# Nanobody mutants against a HicA family toxin

The target is a bacterial addiction module toxin of the HicA family.

Target sequence: MTSRDLPSISGKDLIKLLTKDGWEDARKANHGRALKKKFGDGWKVTVIPDKSDSMPKGTLHEILGPKQTGIGRDGLLELIDKYDI

Starting nanobody, numbered sequentially along the chain: EVQLVESGGGLVQAGGSLRLSCAASGFTISDSNMGWYRQAPGKQRVVVASITFITNTNYPDSVKGRFTISRDNAKNTVYLQMNSLKPEDTAVYYCAKILRKFGEIEYHWGQGTQVTVSS

The predicted pose of the binder on its target:
Amino acid sequence: MTSRDLPSISGKDLIKLLTKDGWEDARKANHGRALKKKFGDGWKVTVIPDKSDSMPKGTLHEILGPKQTGIGRDGLLELIDKYDI
Amino acid sequence: EVQLVESGGGLVQAGGSLRLSCAASGFTISDSNMGWYRQAPGKQRVVVASITFITNTNYPDSVKGRFTISRDNAKNTVYLQMNSLKPEDTAVYYCAKILRKFGEIEYHWGQGTQVTVSS
Repeated sequence: MTSRDLPSISGKDLIKLLTKDGWEDARKANHGRALKKKFGDGWKVTVIPDKSDSMPKGTLHEILGPKQTGIGRDGLLELIDKYDI
Repeated sequence: EVQLVESGGGLVQAGGSLRLSCAASGFTISDSNMGWYRQAPGKQRVVVASITFITNTNYPDSVKGRFTISRDNAKNTVYLQMNSLKPEDTAVYYCAKILRKFGEIEYHWGQGTQVTVSS
């Protein structure tokens, strides 16, 4: 199944959403803000552009991918349902 | 202290437009869920627009396509653009900060601004 359902979201809004879900705003980075969260006995780290415009889909895909947050499209939609009203 | 001050209401003929403003203080609107509600005499206060902290907007069918919520984070102000107004839109319009906890919604209300749409 091909999905075109990756939601549009800005980096600033994604930072707000992840922070509500226990991601720690670790530090300012050259290309955004670095966030981290503990998963079991390890940590996941992501760098998110701190901008108000919608992120390019490729950038969002990489942030949601296994090398960063690992939450995927479905994980992002779940967070939106959990914290957005 | 959270304060919300609505302005921009008034008398307008059917088919006309108005823009309402809600100046907020005591909190940052870009971090908050915000809404516009209206209350006609003898009726319940009902939502007509909302904007979430992640910029999702929602409208009931009765105003969808005619009303637009927006915000200006630099001015800490929320707007409601109302187009194609109808006499049925006559009401006091309230700005609200919306807080959600497990199974509970809490509101901070402004004072309201009257909108009257004449035939």

All structures and changes in binding described here are computed predictions, not measurements.

## 1. D31E and R100Q

D31E with R100Q leaves the nanobody a weaker predicted binder. In the parent sequence, meaning the best design so far, Asp31 in CDR1 only grazes target Lys16, while Arg100 in CDR3 rests against target Ile85. The mutant cannot be placed reliably on the target, so its contacts are unknown. Losing the long, positive arginine near the target's acidic C-terminal end may matter, but the two changes cannot be separated. Neither is kept.

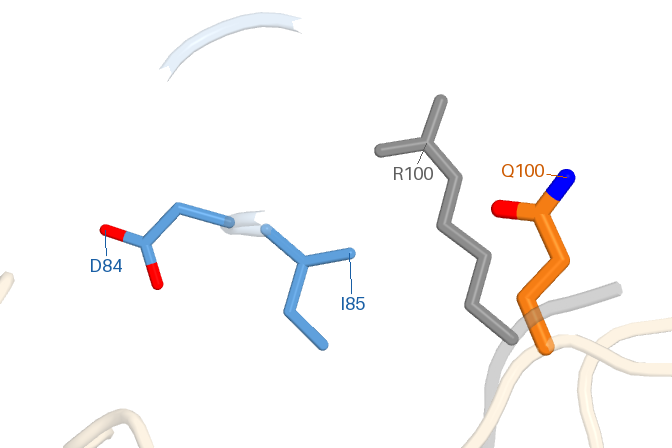
R100Q is laid onto the parent pose near target Asp84 and Ile85, with the old side chain gray, the new one orange and target residues blue. In every panel, a dashed line is a polar contact in that particular model; the discussion ignores those that don't recur across predictions.

## 2. N33V, I54T and T55S

The predicted effect of N33V, I54T and T55S on binding, judged against the parent sequence, is a reduction. Binder Asn33 in CDR1 normally touches target Ile85. In CDR2, Ile54 lies against target Asp13, Ile80 and Asp84, and Thr55 hydrogen-bonds to that same Asp13. The new contacts are uncertain, though a smaller, more polar threonine may fill the space of Ile54 poorly. The parent sequence stands.

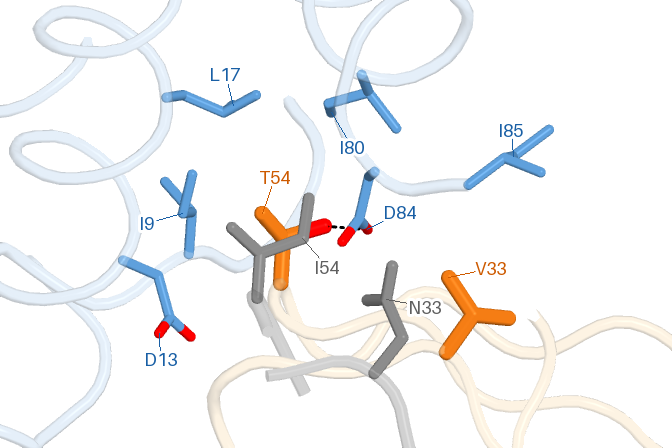
I54T and N33V are shown with target Asp13, Ile80, Asp84 and Ile85.

## 3. T52Y and I54H

What is modeled here is T52Y with I54H, and the pair appears to impair binding. The parent's Thr52, in CDR2, hydrogen-bonds to target Asp84 and fits against it and Ile85, while binder Ile54 also touches Asp84. Two rings could crowd this part of the interface, although the mutant gives no dependable pose to confirm that. Both changes are dropped.

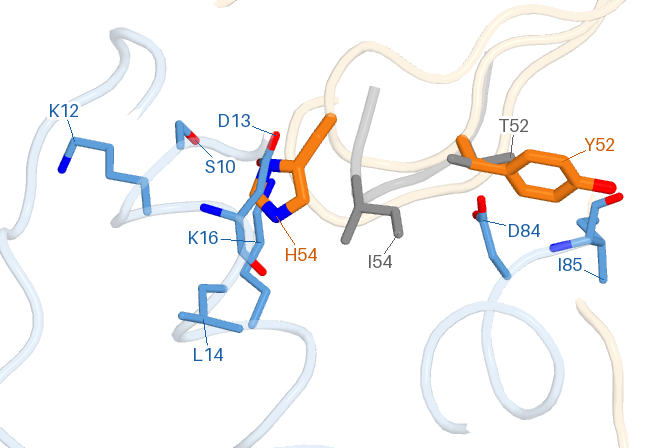
I54H and T52Y are overlaid on the parent pose near target Asp13, Lys16, Asp84 and Ile85.

## 4. F53L and T55S

The mutant carrying F53L and T55S looks like a worse binder than the parent sequence in the prediction. Binder Phe53, in CDR2, sits among the target's helical residues Lys16, Leu17, Lys20 and Tyr83, and its backbone hydrogen-bonds to Lys16. Leucine remains hydrophobic, and serine retains a hydroxyl that could bond to target Asp13. With the mutant's placement unresolved, the contacts do not explain the loss, and the pair is set aside.

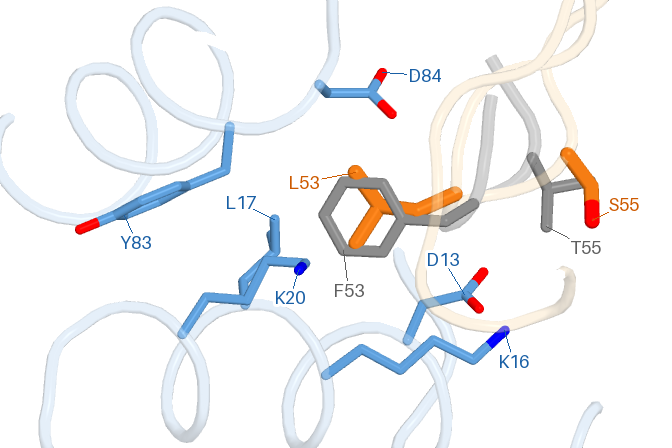
F53L and T55S appear with target Asp13, Lys16, Leu17, Lys20 and Tyr83.

## 5. D31I

D31I may render the nanobody less potent at binding than the parent sequence, according to the model. Binder Asp31 makes only glancing contact with target Lys16, and no trustworthy position emerges for the isoleucine. Opposite charges attract even without close packing, so the change may remove a useful attraction or leave a greasy side chain exposed to water. Asp31 stays.

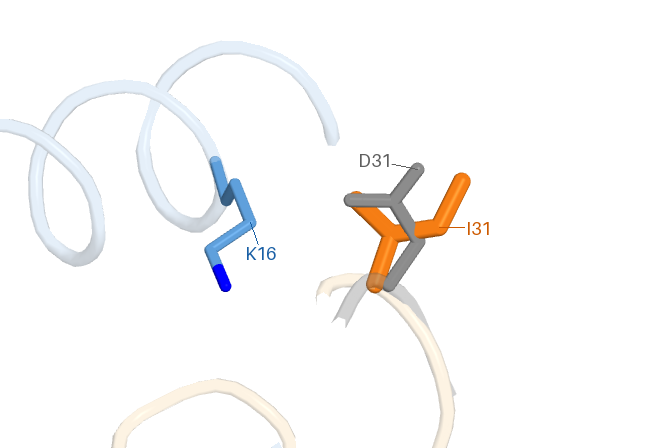
D31I is superimposed on the parent pose beside target Lys16.

## 6. S30T, N33D and F53L

Following S30T, N33D and F53L, the complex shows impaired predicted binding. In the parent, the backbones of Ser30 in CDR1 and of Phe53 both hydrogen-bond to target Lys16, and Asn33 touches target Ile85. An aspartate at binder position 33 could be repelled by target Asp84 and the nearby chain end. That is conjecture, since the mutant's pose is uncertain and three residues change together. None is carried forward.

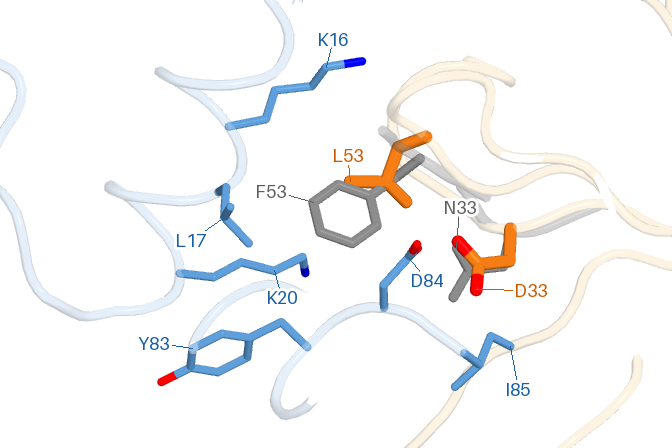
F53L and N33D are laid onto the parent pose with target Lys16, Lys20, Tyr83, Asp84 and Ile85.

## 7. T52S, I54V and I98E

Together, T52S, I54V and I98E leave the nanobody a weaker binder in the model. The first two each trim a carbon from a side chain that touches target Asp84. The third puts an acid in CDR3 where binder Ile98 meets target Ile85, plausibly a poor match for a hydrophobic, C-terminal residue. No reliable new contacts are available to single out a cause, and the parent sequence is retained.

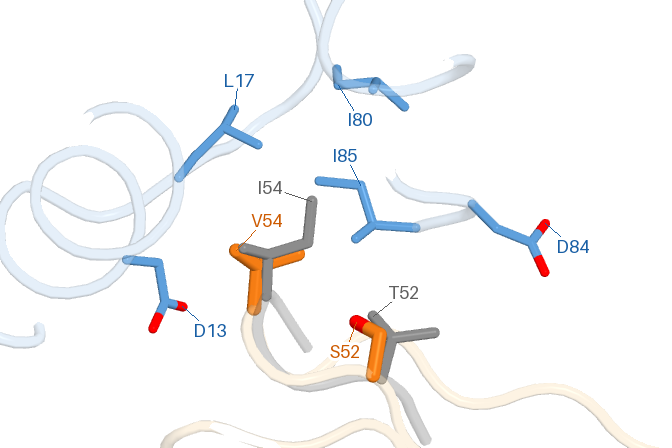
I54V and T52S are drawn with target Asp13, Leu17, Ile80, Asp84 and Ile85.

## 8. F53K, N56R and I98W

Against the parent sequence, the computed effect of F53K, N56R and I98W is a reduction in binding. The parent's Asn56, in CDR2, hydrogen-bonds to target Asp84, a partner that arginine could also suit. However, lysine in place of binder Phe53 would bring positive charge toward target Lys16 and Lys20, and tryptophan may be too bulky beside target Ile85. The mutant's arrangement is too uncertain to test these ideas, and the set is discarded.

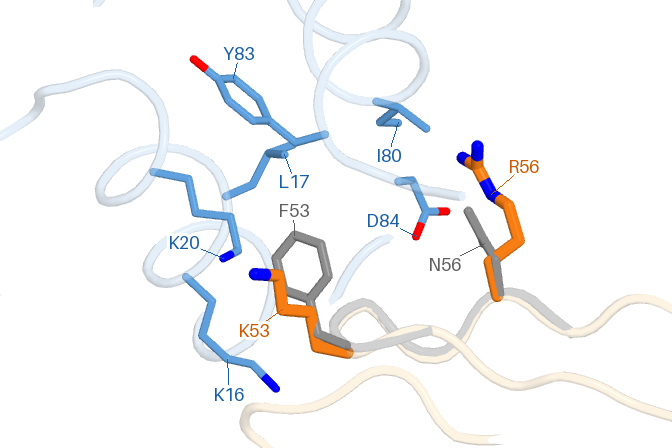
F53K and N56R are overlaid on the parent pose near target Lys16, Lys20, Ile80, Tyr83 and Asp84.

## 9. I54K

The change modeled here is I54K alone, and it appears to impair binding. Lysine might seem a natural partner for target Asp13 and Asp84, but binder Ile54 packs against these residues and against the hydrophobic Ile80 of the target. Although the lysine cannot be located with confidence, the result suggests that compact nonpolar packing is worth more here than a complementary charge. Ile54 remains.

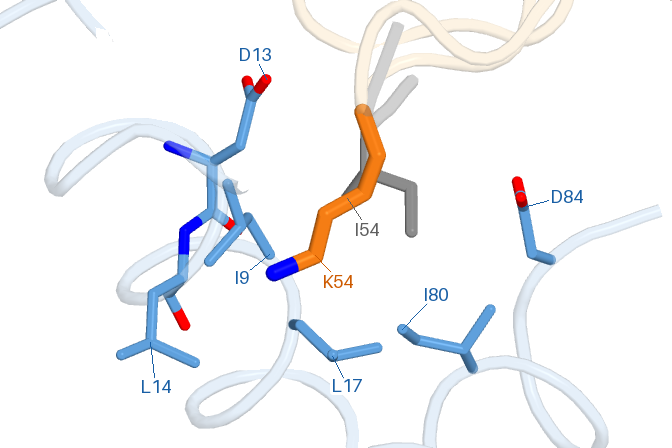
I54K is placed on the parent pose among target Asp13, Leu17, Ile80 and Asp84.

## 10. I54F and R100Q

The mutant with I54F and R100Q looks like a worse predicted binder than the parent sequence. Phenylalanine keeps binder position 54 hydrophobic, but its flat ring may not fit where isoleucine meets target Asp13, Ile80 and Asp84. R100Q, which shortens a side chain resting on target Ile85, was also part of mutant 1 and could equally be responsible. The new pose is unresolved, and neither change is kept.

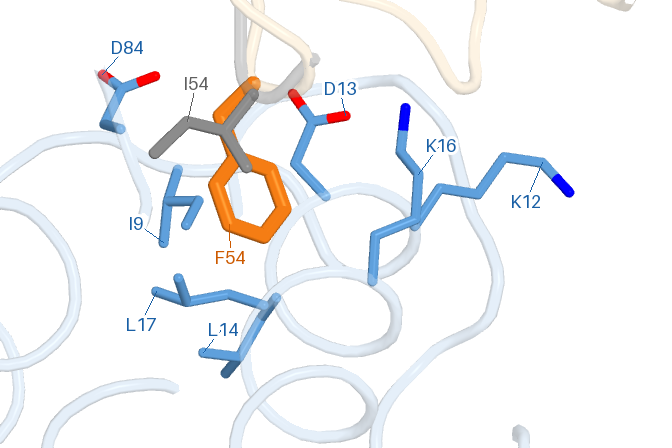
I54F is superimposed on the parent pose near target Ile9, Asp13, Leu17 and Asp84.

## 11. N56R

N56R may render the nanobody more potent at binding than the parent sequence, as modeled. Where binder Asn56 made a hydrogen bond to target Asp84, Arg56 forms a salt bridge and also lies against target Ile80. The gain probably comes from pairing opposite charges through a side chain long enough to add packing. This suggests that the accompanying changes were the problem in mutant 8. N56R enters the parent sequence.

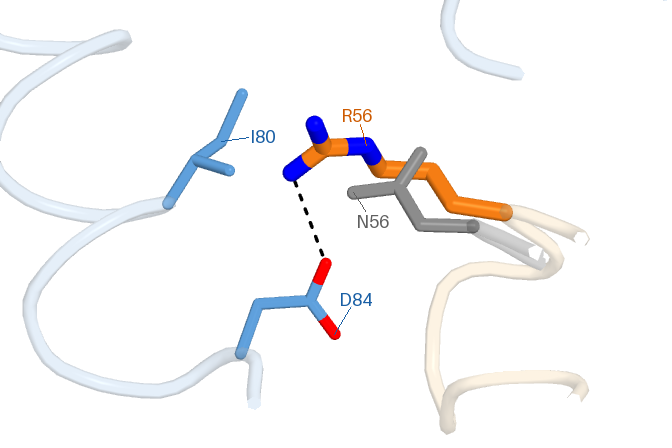
N56R is shown with target Ile80 and Asp84.

## 12. S30A, T52K and F53M

Following S30A, T52K and F53M, the complex shows severely impaired predicted binding. In the current parent, Thr52 touches target Asp84 and Ile85, now without its hydrogen bond, and Phe53 contacts target Lys16, Leu17, Lys20, Tyr83 and Asp84. Alanine could in principle keep the backbone bond from binder Ser30 to target Lys16, so crowding by lysine or looser packing by methionine seems likelier. No dependable pose settles the question, and all three are dropped.

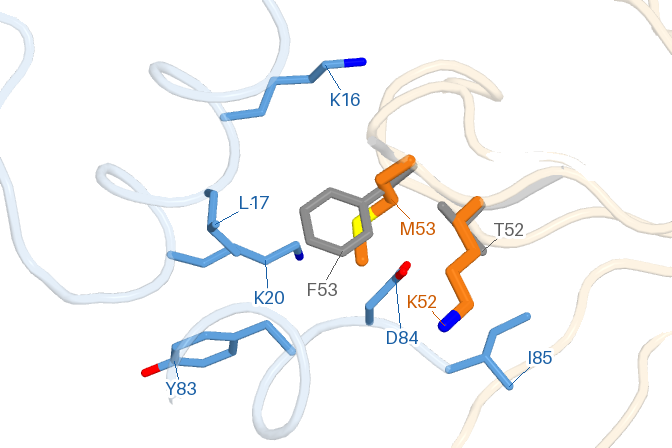
F53M and T52K are laid onto the parent pose with target Lys16, Leu17, Lys20, Tyr83, Asp84 and Ile85.

## 13. S32T, T57I and I98T

S32T, T57I and I98T are predicted to leave the nanobody a weaker binder. Neither Ser32 in CDR1 nor Thr57 in CDR2 touches the target consistently, whereas binder Ile98 leans on target Ile85. Threonine would offer that residue less hydrophobic surface, though the mutant's contacts are unknown and the other changes could alter loop shape. The parent sequence is unchanged.

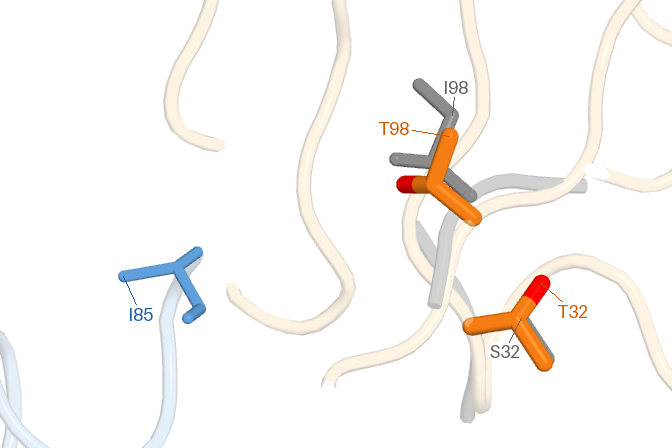
I98T and S32T are drawn with target Ile85.

## 14. N33Y and I98Y

The expected effect of N33Y and I98Y on binding, judged against the parent sequence, is a large reduction. Binder Asn33 and Ile98 both contact Ile85, the target's last residue. Two tyrosines may take up the room that this residue needs, an inference made without a reliable pose for the mutant. Neither change is adopted.

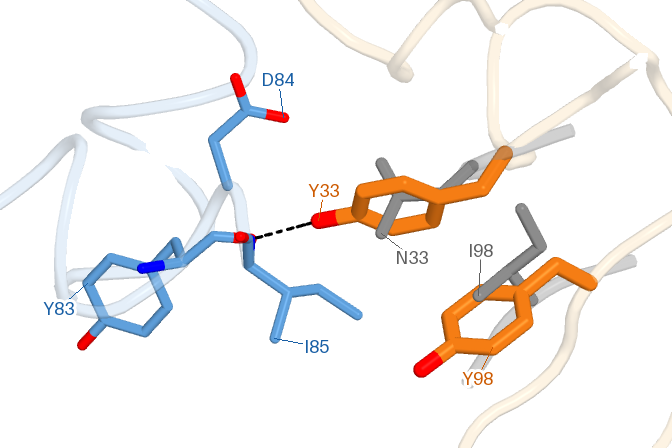
N33Y and I98Y appear beside target Tyr83, Asp84 and Ile85.

## 15. T52S and F102G

What is modeled in this case is T52S with F102G, and the pair appears to enhance binding. Binder Ser52 hydrogen-bonds to target Asp84, where the parent's threonine only packed against Asp84 and Ile85. Losing the methyl group may let the hydroxyl turn toward the acid. Position 102 in CDR3 has no consistent target contact before or after, but glycine could help by letting the loop bend differently, so neither change can take sole credit. Both join N56R in the parent sequence.

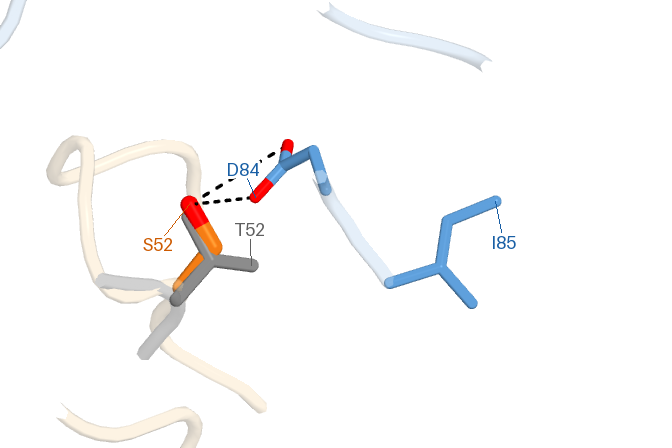
T52S is shown with target Asp84 and Ile85.

## 16. F53L, R100K and E104I

The mutant carrying F53L, R100K and E104I looks like a better binder than the parent sequence in the prediction. Binder Leu53 keeps the packing against target Lys16, Lys20 and Tyr83 and the backbone bond to Lys16. It no longer packs against target Leu17 or Asp84, but its backbone now hydrogen-bonds to Asp84. Binder Lys100 preserves what arginine does in the parent, bonding to the backbone of target Asp81 and Asp84 and touching Ile85, and adds contact with Tyr83. Position 104 in CDR3 has no lasting contact in either form.

Elsewhere, the backbone of binder Asp31 gains a hydrogen bond to target Lys20, binder Asn33 gains one to the backbone of target Tyr83, and binder Ile54 reaches target Leu17. Binder Arg56 loses its packing against target Ile80. The interface seems to resettle as a whole, and since F53L also featured in mutants 4 and 6, its value may depend on context. All three changes are carried forward.

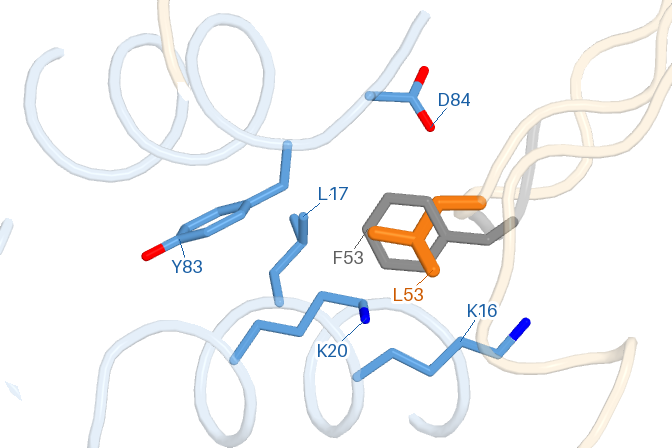
F53L is drawn among target Lys16, Leu17, Lys20, Tyr83 and Asp84.

## 17. S30L, D31F and T55V

S30L, D31F and T55V may render the nanobody far less potent at binding than the parent sequence, by prediction. The backbones of binder Ser30 and Asp31 hydrogen-bond to target Lys16 and Lys20 respectively, and binder Thr55 bonds to target Asp13. Valine lacks threonine's hydroxyl, and large hydrophobic side chains may disturb CDR1 beside the lysines. The mutant has no well-defined pose to show which matters most, and the parent sequence is kept.

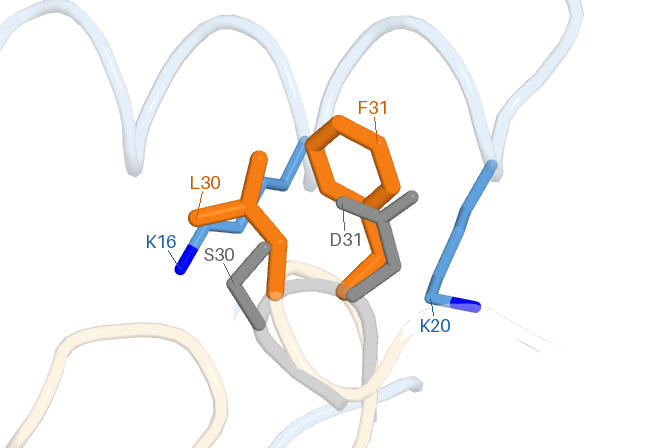
D31F and S30L are overlaid on the parent pose near target Lys16 and Lys20.

## The resulting design

The best design is mutant 16, which carries T52S, F53L, N56R, R100K, F102G and E104I. It is predicted to bind far better than the starting nanobody, with moderate confidence in the modeled interface.

Final sequence: EVQLVESGGGLVQAGGSLRLSCAASGFTISDSNMGWYRQAPGKQRVVVASISLITRTNYPDSVKGRFTISRDNAKNTVYLQMNSLKPEDTAVYYCAKILKKGGIIEYHWGQGTQVTVSS

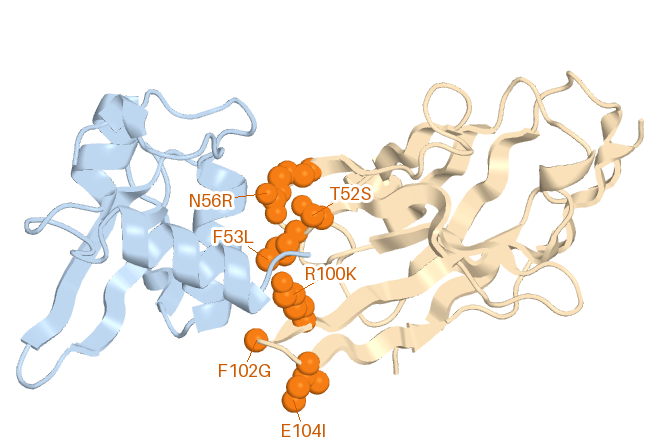
The whole final complex shows the target in pale blue and the binder in pale orange, with side chains that differ from the start as orange spheres.

## What this target wants from a binder

The predictions favor a binder that holds the target's C-terminal Tyr83, Asp84 and Ile85 while lying against the helix bearing Asp13, Lys16, Leu17 and Lys20. CDR2 does much of this work. It fares best with a small hydroxyl side chain at 52 for target Asp84, a hydrophobic residue at 53, isoleucine at 54 and threonine at 55 for target Asp13. Arginine at binder position 56 is the only gain isolated as a single change, although its salt bridge is not among the final design's steady contacts.

Around target Ile85, the favored binder residues are a modestly sized polar Asn33, an aliphatic Ile98 and a long, positive side chain at 100 that can bond to the target backbone. In the final model, binder Lys101 also rests against target Lys82, and binder Gly102 bonds to that residue backbone to backbone. Facing target Lys16 and Lys20, the predictions favor keeping the binder's small, polar Ser30 and acidic Asp31.

The clearest things to avoid in the binder are isoleucine at 31 and lysine at 54, each of which lowers predicted binding alone. With less certainty, because they come only in combinations, the predictions also disfavor bulky residues at 30, 31, 33, 52 and 98, polar replacements for Ile98, other substitutes for Ile54, and loss of the hydroxyl at 55 or the positive charge at 100.